The starting design was an antibody Fv that sat against a largely helical surface of a helix-turn-helix domain-containing protein from Clavibacter.

Target sequence: MEKSELLSMKKAAQRLHRTERTIQRWINEDGMRFIWKGGRKMIRLDDLLLHYRRNLLANPSRGRAPSATR

Starting design: VH: EVQLVESGPGLVKPSETLSLTCTVSRFSSRYVSWTWIRQPPGKGLEWIGGIDFFGYTEYSSWAKSRVTISVDTSKNQFSLKLSSVTAADTAVYYCARGELNTETLYWRIDLWGQGTLVTVSS VL: DIQMTQSPSSLSASVGDRVTITCQSIKSSPDLTVGWYQQKPGKAPKLLIYEASNLYSGVPSRFSGSGSGTDFTLTISSLQPEDFATYYCAGGYNLLLKRTFGQGTKVEIK

Folding the sequences together gives this model.
Amino acid sequence: MEKSELLSMKKAAQRLHRTERTIQRWINEDGMRFIWKGGRKMIRLDDLLLHYRRNLLANPSRGRAPSATR
Amino acid sequence: EVQLVESGPGLVKPSETLSLTCTVSRFSSRYVSWTWIRQPPGKGLEWIGGIDFFGYTEYSSWAKSRVTISVDTSKNQFSLKLSSVTAADTAVYYCARGELNTETLYWRIDLWGQGTLVTVSS
Amino acid sequence: DIQMTQSPSSLSASVGDRVTITCQSIKSSPDLTVGWYQQKPGKAPKLLIYEASNLYSGVPSRFSGSGSGTDFTLTISSLQPEDFATYYCAGGYNLLLKRTFGQGTKVEIK
């Protein structure tokens, strides 16, 4: 069972040096995946990293990271 | 225990494409990246580019127009193609592994291949 | 691309000396860190210090790193014969793969 670490919204924000408001916006507006656990929104580390990599490396008009290997 | 070995032609003609393959003894599926670094004779290390476990690439500014890095997970290999080579591309080429510290989210280049000399000459 | 300026470019020292090598970025960022690498002639580099101050597994405790922001330092507390080599810093930001090596510091026997 190789599921990535599961993070609360607070821990996800801390890990990236961001605010919980930012994490909430990524869920609500950008479609970042989350799961419900114990009545709380929880985020897999892999989903958090994927979202960050997409946004940090994304073509500004496309929302996807560019690939040099066309 | 992980080992990286570069392979490819040691001599490449100007204007042609330099093509190298790195074979990795054990290919991790998560929190790793695959990187190429070069070192011209008598000079320092120069980072070329890398590819992460999601498949996203990053390149140094000089490399973007000429370099392609790709991964073949079925063969435990990643590759470098550098087009339109000149004598300035003569160097020892290293492949390397990056490892993500999942607590701090910094990469570190922690394992290197032995390097292979590529000479660009007529 | 990050710019990392390493100094000195070379130094001569005796066994037992304390050696200090610096690496400096032009722009400050709280997300910038460095790794330190040792390279002996004809060999691949090897990692000594990651994230500015953490000793990599198997590296002797005489190696240490410090710094943050723009200024980073590698220290060898008591130079040994096997430490004569070239040292590189490599700067990078969290989550990014991109790295920039300093120009290198050659440590030679006096």

Residues are numbered sequentially along each chain, without antibody-specific conventions. All structures and binding outcomes here were computed, with no experimental measurement behind them.

Heavy-chain R30 and Y31, in CDR-H1, met target D46. CDR-H2 laid F54 and Y56 along the target helix bearing L49, L50 and R53, while its D52 and E58 formed salt bridges with R53. CDR-H3 reached target R15, L16, L45 and L49, and light-chain L95 and L96, in CDR-L3, rested on target Y52 and L56. Each variant was compared with the baseline, the best design up to that point.

## Variant 1: heavy-chain R30Y and F54Y

Heavy-chain R30 had formed a salt bridge with target D46 and a hydrogen bond to the E2 backbone, while F54 had packed against L49, L50 and R53. The double mutant was predicted to bind far less avidly than the baseline. No reliable pose emerged, so the contacts could not explain the loss.

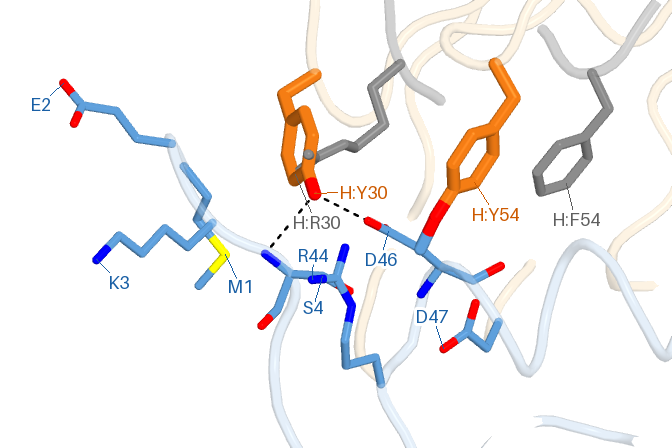
Heavy-chain R30Y and F54Y with target E2, S4 and D46, showing old side chains in gray, new ones in orange and target residues in blue. These views use one predicted model apiece and draw its polar contacts as dashes; only those that persist from model to model count as bonds in the text.

## Variant 2: heavy-chain F54V and Y59A

F54V shrank the side chain lying on target L49, L50 and R53, and Y59A replaced a CDR-H2 residue with no steady contact. In silico, the pair lowered affinity sharply. The pose shifted, V54 touched target R53 and R54, and heavy-chain E58 lost its salt bridge. Valine was probably too short to cover the leucines, although Y59A may have contributed.

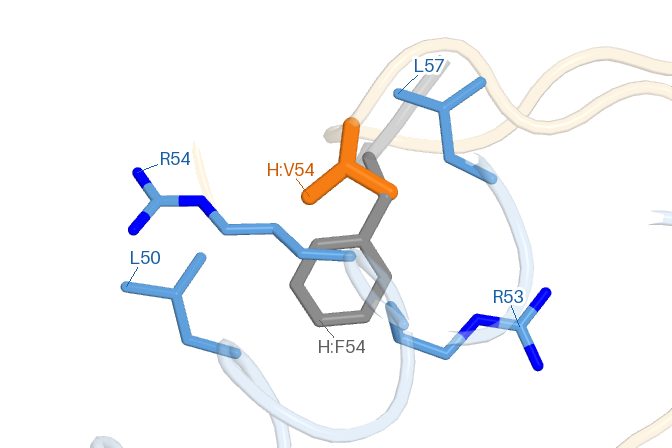
Heavy-chain F54V with target L50, R53 and R54, the old binder overlaid on the new pose.

## Variant 3: heavy-chain Y59M and T102G

Heavy-chain Y59 lay outside the interface, whereas T102, in CDR-H3, packed against target L45 and hydrogen-bonded through its backbone to R15. The variant's predicted grip was looser than before. G102 kept the hydrogen bond but left L45, and M59 made no lasting contact. Lost packing or a more flexible loop may have outweighed small gains elsewhere.

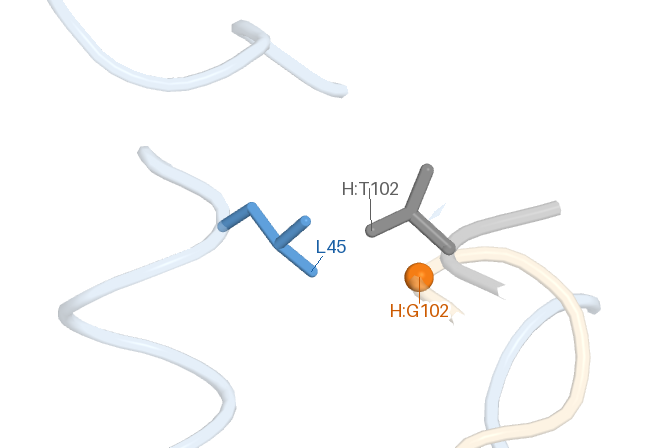
Heavy-chain T102G with target L45.

## Variant 4: light-chain N94L and L97I

In CDR-L3, N94 had no steady partner and L97 only grazed target R53. The binder bearing both replacements was expected to engage the target more tightly, and it became the baseline. L94 packed against target L16 and H17, light-chain L95 gained target L49, and I97 stayed clear. The new nonpolar packing was the likeliest cause, although neither replacement was tested alone.

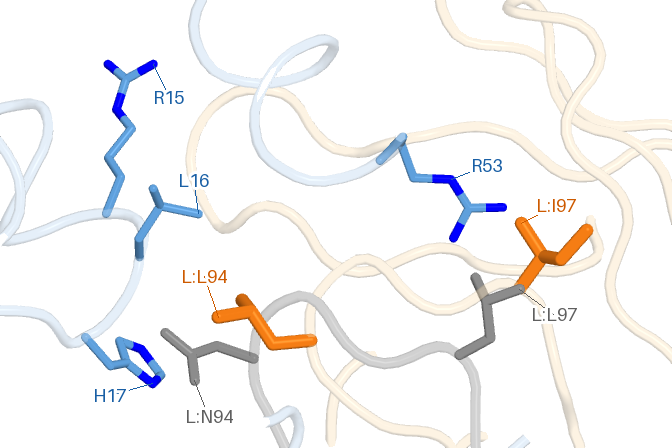
Light-chain N94L and L97I with target L16, H17 and R53.

## Variant 5: heavy-chain R30I and light-chain D31L

Heavy-chain R30 touched target M1, E2 and D46, and light-chain D31, in CDR-L1, hydrogen-bonded to target H17. This mutant was predicted to bind much less avidly. I30 merely brushed D46, L31 packed against H17 and P66, and heavy-chain E103 lost its salt bridge with target R15. Nonpolar side chains apparently could not make up for the polar bonds removed.

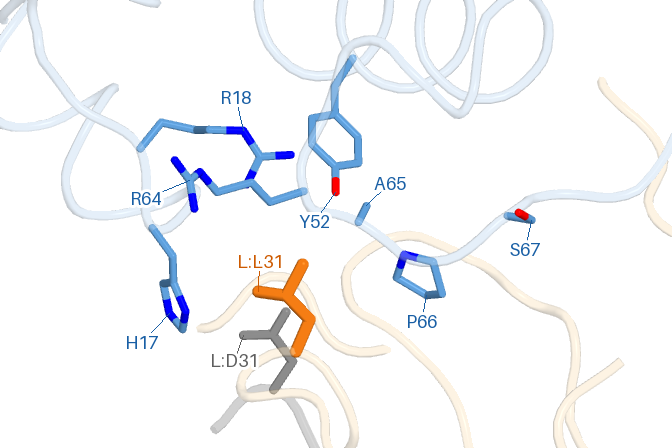
Light-chain D31L with target H17, R18 and P66.

## Variant 6: heavy-chain Y31F and light-chain Y93Q

Heavy-chain Y31 hydrogen-bonded to target D46 and packed against L45, D46 and L49, while light-chain Y93 touched target S67 and A68. Computed affinity fell steeply. The pose shifted, F31 retained only L49, and Q93 had no steady partner. The missing hydroxyl may have been an anchor to D46, though Y93Q confounded the comparison.

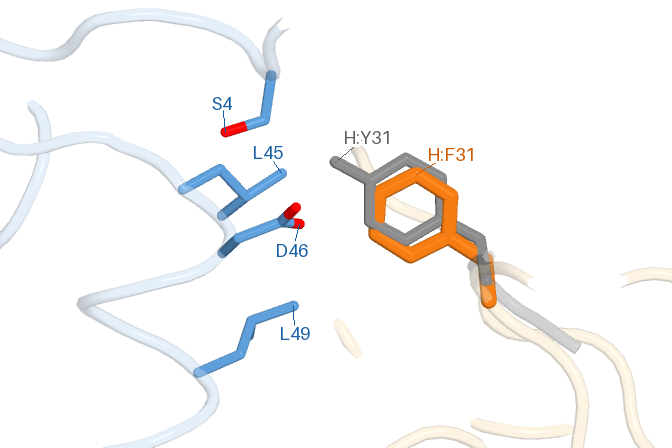
Heavy-chain Y31F with target L45, D46 and L49.

## Variant 7: heavy-chain Y56F and light-chain L32F

In the baseline, heavy-chain Y56 lay against target R53 and R54, and light-chain L32 had no stable contact. The variant's modelled grip was tighter than before, and both replacements were carried forward. F56 packed against target L50, R53 and L57, a leucine-rich patch that plausibly suited a ring without a hydroxyl. F32 stayed off the target but may have acted indirectly, since light-chain P30 gained a backbone hydrogen bond to target H17 and L94 reached Y52.

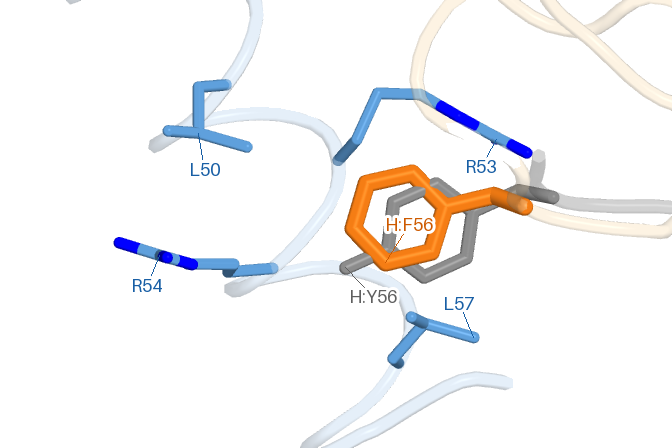
Heavy-chain Y56F with target L50, R53, R54 and L57.

## Variant 8: heavy-chain Y106W and light-chain Y93Q

Heavy-chain Y106, in CDR-H3, packed against target H17, while light-chain Y93 no longer had a steady contact. The resulting binder was predicted to engage the target less tightly. Neither new residue held the target, light-chain P30 and L94 lost H17, and heavy-chain E103 lost its salt bridge. Tryptophan may have fitted poorly where both chains converged on H17.

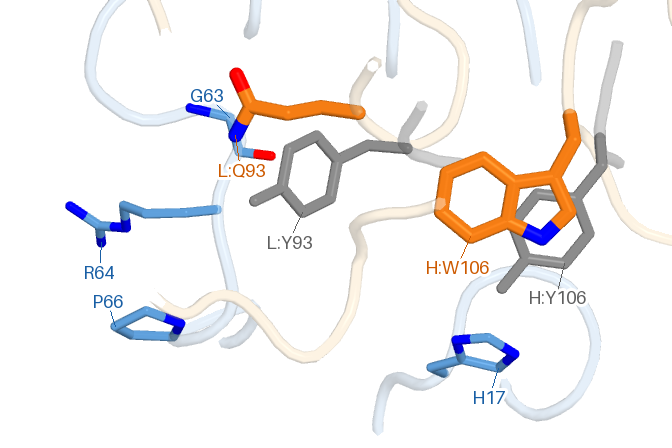
Heavy-chain Y106W and light-chain Y93Q with target H17, R64 and P66.

## Variant 9: heavy-chain R30E and F54W

R30E reversed the charge facing target D46, and F54W enlarged the ring on target L49 and L50. The mutant was expected to bind far less avidly. E30 made no lasting contact, W54 exchanged L50 for R53, and heavy-chain Y31 stopped packing against D46 and L49. Repulsion from D46 was a plausible cause, and the larger ring may have added to it.

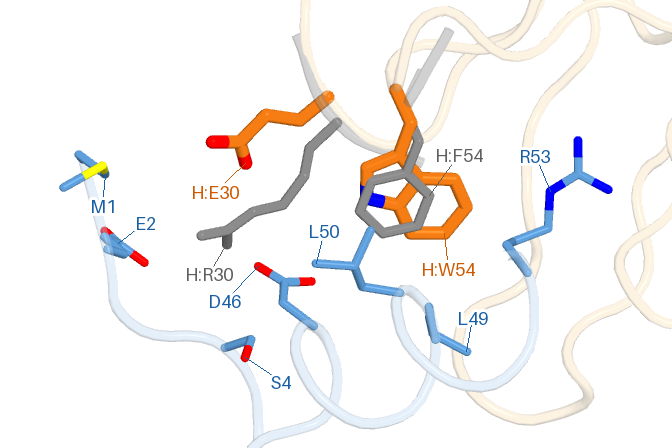
Heavy-chain R30E and F54W with target D46, L49, L50 and R53.

## Variant 10: light-chain D31E and L95I

Light-chain D31 hydrogen-bonded to target H17 and formed a salt bridge with R18, while L95 packed against L49 and Y52. In silico, these replacements left affinity about the same, and the baseline was retained. E31 kept the salt bridge and hydrogen-bonded to Y52 instead. I95 added target L16 and R53, but light-chain L94 lost H17 and Y52. Gains and losses seemed to balance.

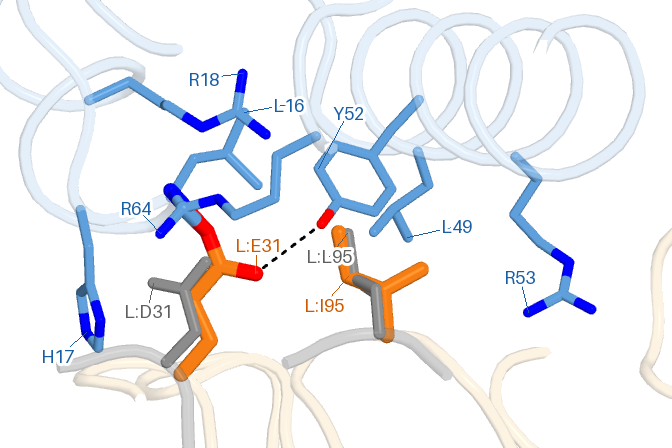
Light-chain D31E and L95I with target H17, R18, L49 and Y52.

## Variant 11: heavy-chain Y31E and Y106I

Heavy-chain Y31 had engaged target D46 and L49, and Y106 had rested on H17. The variant's predicted grip was much looser than before. E31 placed a negative charge beside D46, and I106 lost H17. Like phenylalanine, glutamate failed to preserve the hydrogen bond to D46, and it probably added repulsion.

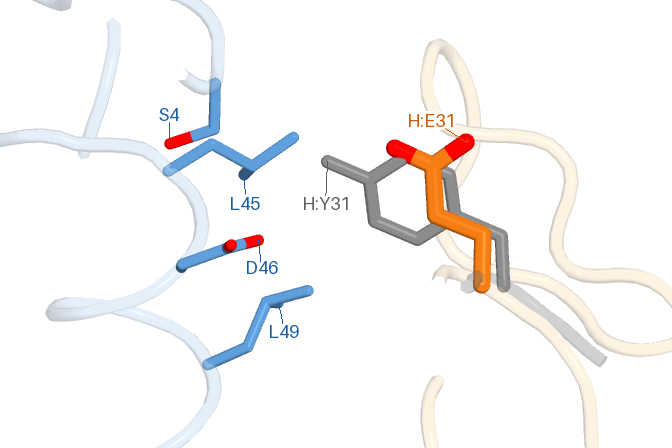
Heavy-chain Y31E with target L45, D46 and L49.

## Variant 12: heavy-chain T104I and light-chain L94V

Heavy-chain T104 only skimmed target R15, whereas light-chain L94 packed against L16, H17 and Y52. The binder bearing T104I and L94V was modelled as engaging the target far less tightly. Neither new side chain kept a contact, and light-chain P30 and D31 lost their hydrogen bonds to H17. Valine probably lacked leucine's reach, although T104I could have shared responsibility.

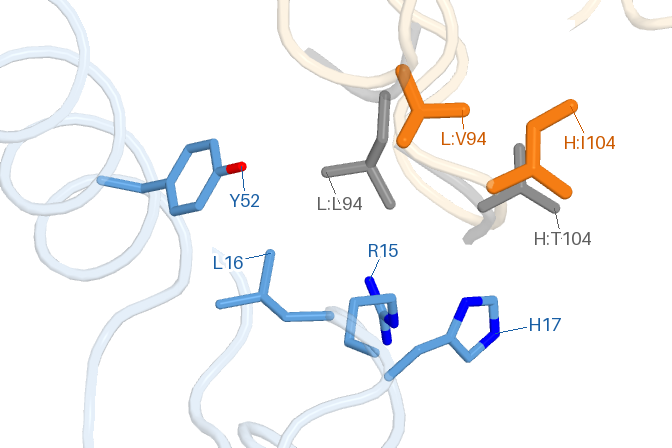
Heavy-chain T104I and light-chain L94V with target R15, L16, H17 and Y52.

## Variant 13: heavy-chain F56T and light-chain Y93F

Heavy-chain F56 covered target L50, R53 and L57, and light-chain Y93 had no regular partner. The mutant was predicted to bind less avidly than the baseline. T56 made only glancing contact with R53 and L57, and F93 remained unengaged. A small polar side chain presumably left the nonpolar patch exposed.

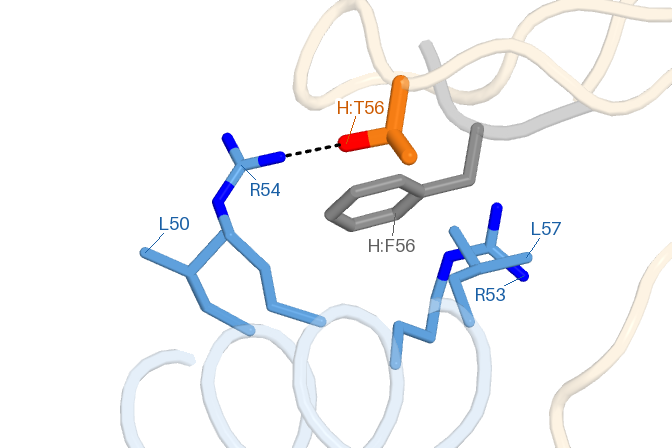
Heavy-chain F56T with target L50, R53 and L57.

## Variant 14: heavy-chain R30N and light-chain S29R

Heavy-chain R30 linked target M1, E2, S4 and D46, while light-chain S29 made no steady contact. The pair lowered computed affinity. Neither N30 nor R29 engaged the target, the pose shifted, and the light chain lost its contacts with H17. Every variant lacking heavy-chain R30 had fared worse, suggesting that its length and charge mattered, though each carried a second replacement.

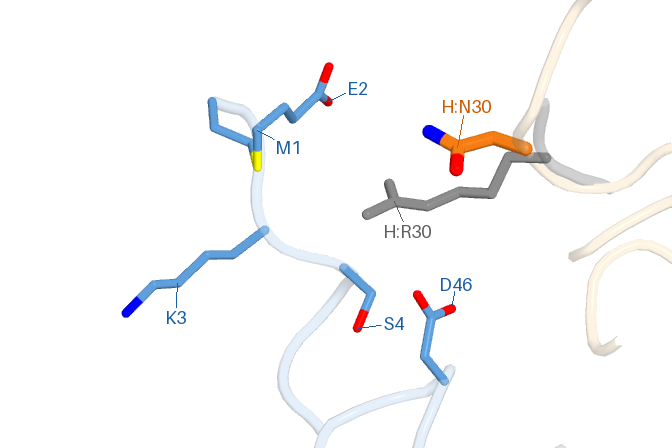
Heavy-chain R30N with target M1, E2, S4 and D46.

## Variant 15: heavy-chain Y106S and light-chain L94I

Heavy-chain Y106 and light-chain L94 both touched target H17, and L94 also met L16 and Y52. The variant's expected grip was looser than before. S106 lost H17, as tryptophan and isoleucine had, and I94 only grazed L16. Isoleucine, like valine, branches close to the backbone, which suggested that position 94 depended on shape as well as hydrophobicity.

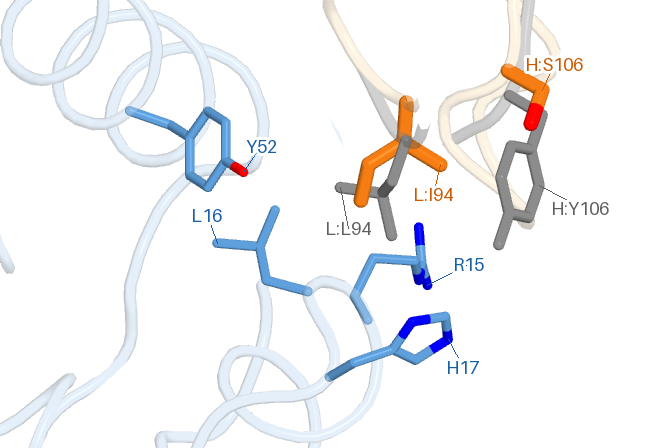
Heavy-chain Y106S and light-chain L94I with target L16, H17 and Y52.

## What the predictions favored

The best design was variant 7, carrying heavy-chain Y56F and light-chain L32F, N94L and L97I. It was predicted to bind far better than the starting design, with moderate confidence in the modelled interface.

Final design: VH: EVQLVESGPGLVKPSETLSLTCTVSRFSSRYVSWTWIRQPPGKGLEWIGGIDFFGFTEYSSWAKSRVTISVDTSKNQFSLKLSSVTAADTAVYYCARGELNTETLYWRIDLWGQGTLVTVSS VL: DIQMTQSPSSLSASVGDRVTITCQSIKSSPDFTVGWYQQKPGKAPKLLIYEASNLYSGVPSRFSGSGSGTDFTLTISSLQPEDFATYYCAGGYLLLIKRTFGQGTKVEIK

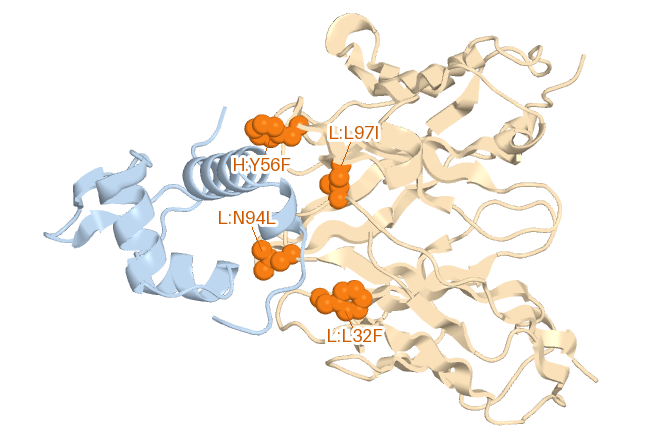
The whole final complex, with the target in pale blue, the binder in pale orange and side chains differing from the start as orange spheres.

Because replacements came in pairs, the preferences at single positions remained inferences. On the heavy chain, the predictions favored R30 and Y31 as partners for target D46, and phenylalanines at 54 and 56 over target L49, L50 and L57. T102 covered target L45 and Y106 met H17, while the acidic D52, E58 and E103, never varied, paired with target R53 and R15.

On the light chain, they favored leucine at 94 against target L16, H17 and Y52, an acidic residue at 31 near R18, and leucine or isoleucine at 95. They argued against negative charge near target D46, small side chains over the leucine patch, any of the tested substitutes for heavy-chain F54 or Y106, and valine or isoleucine at light-chain 94.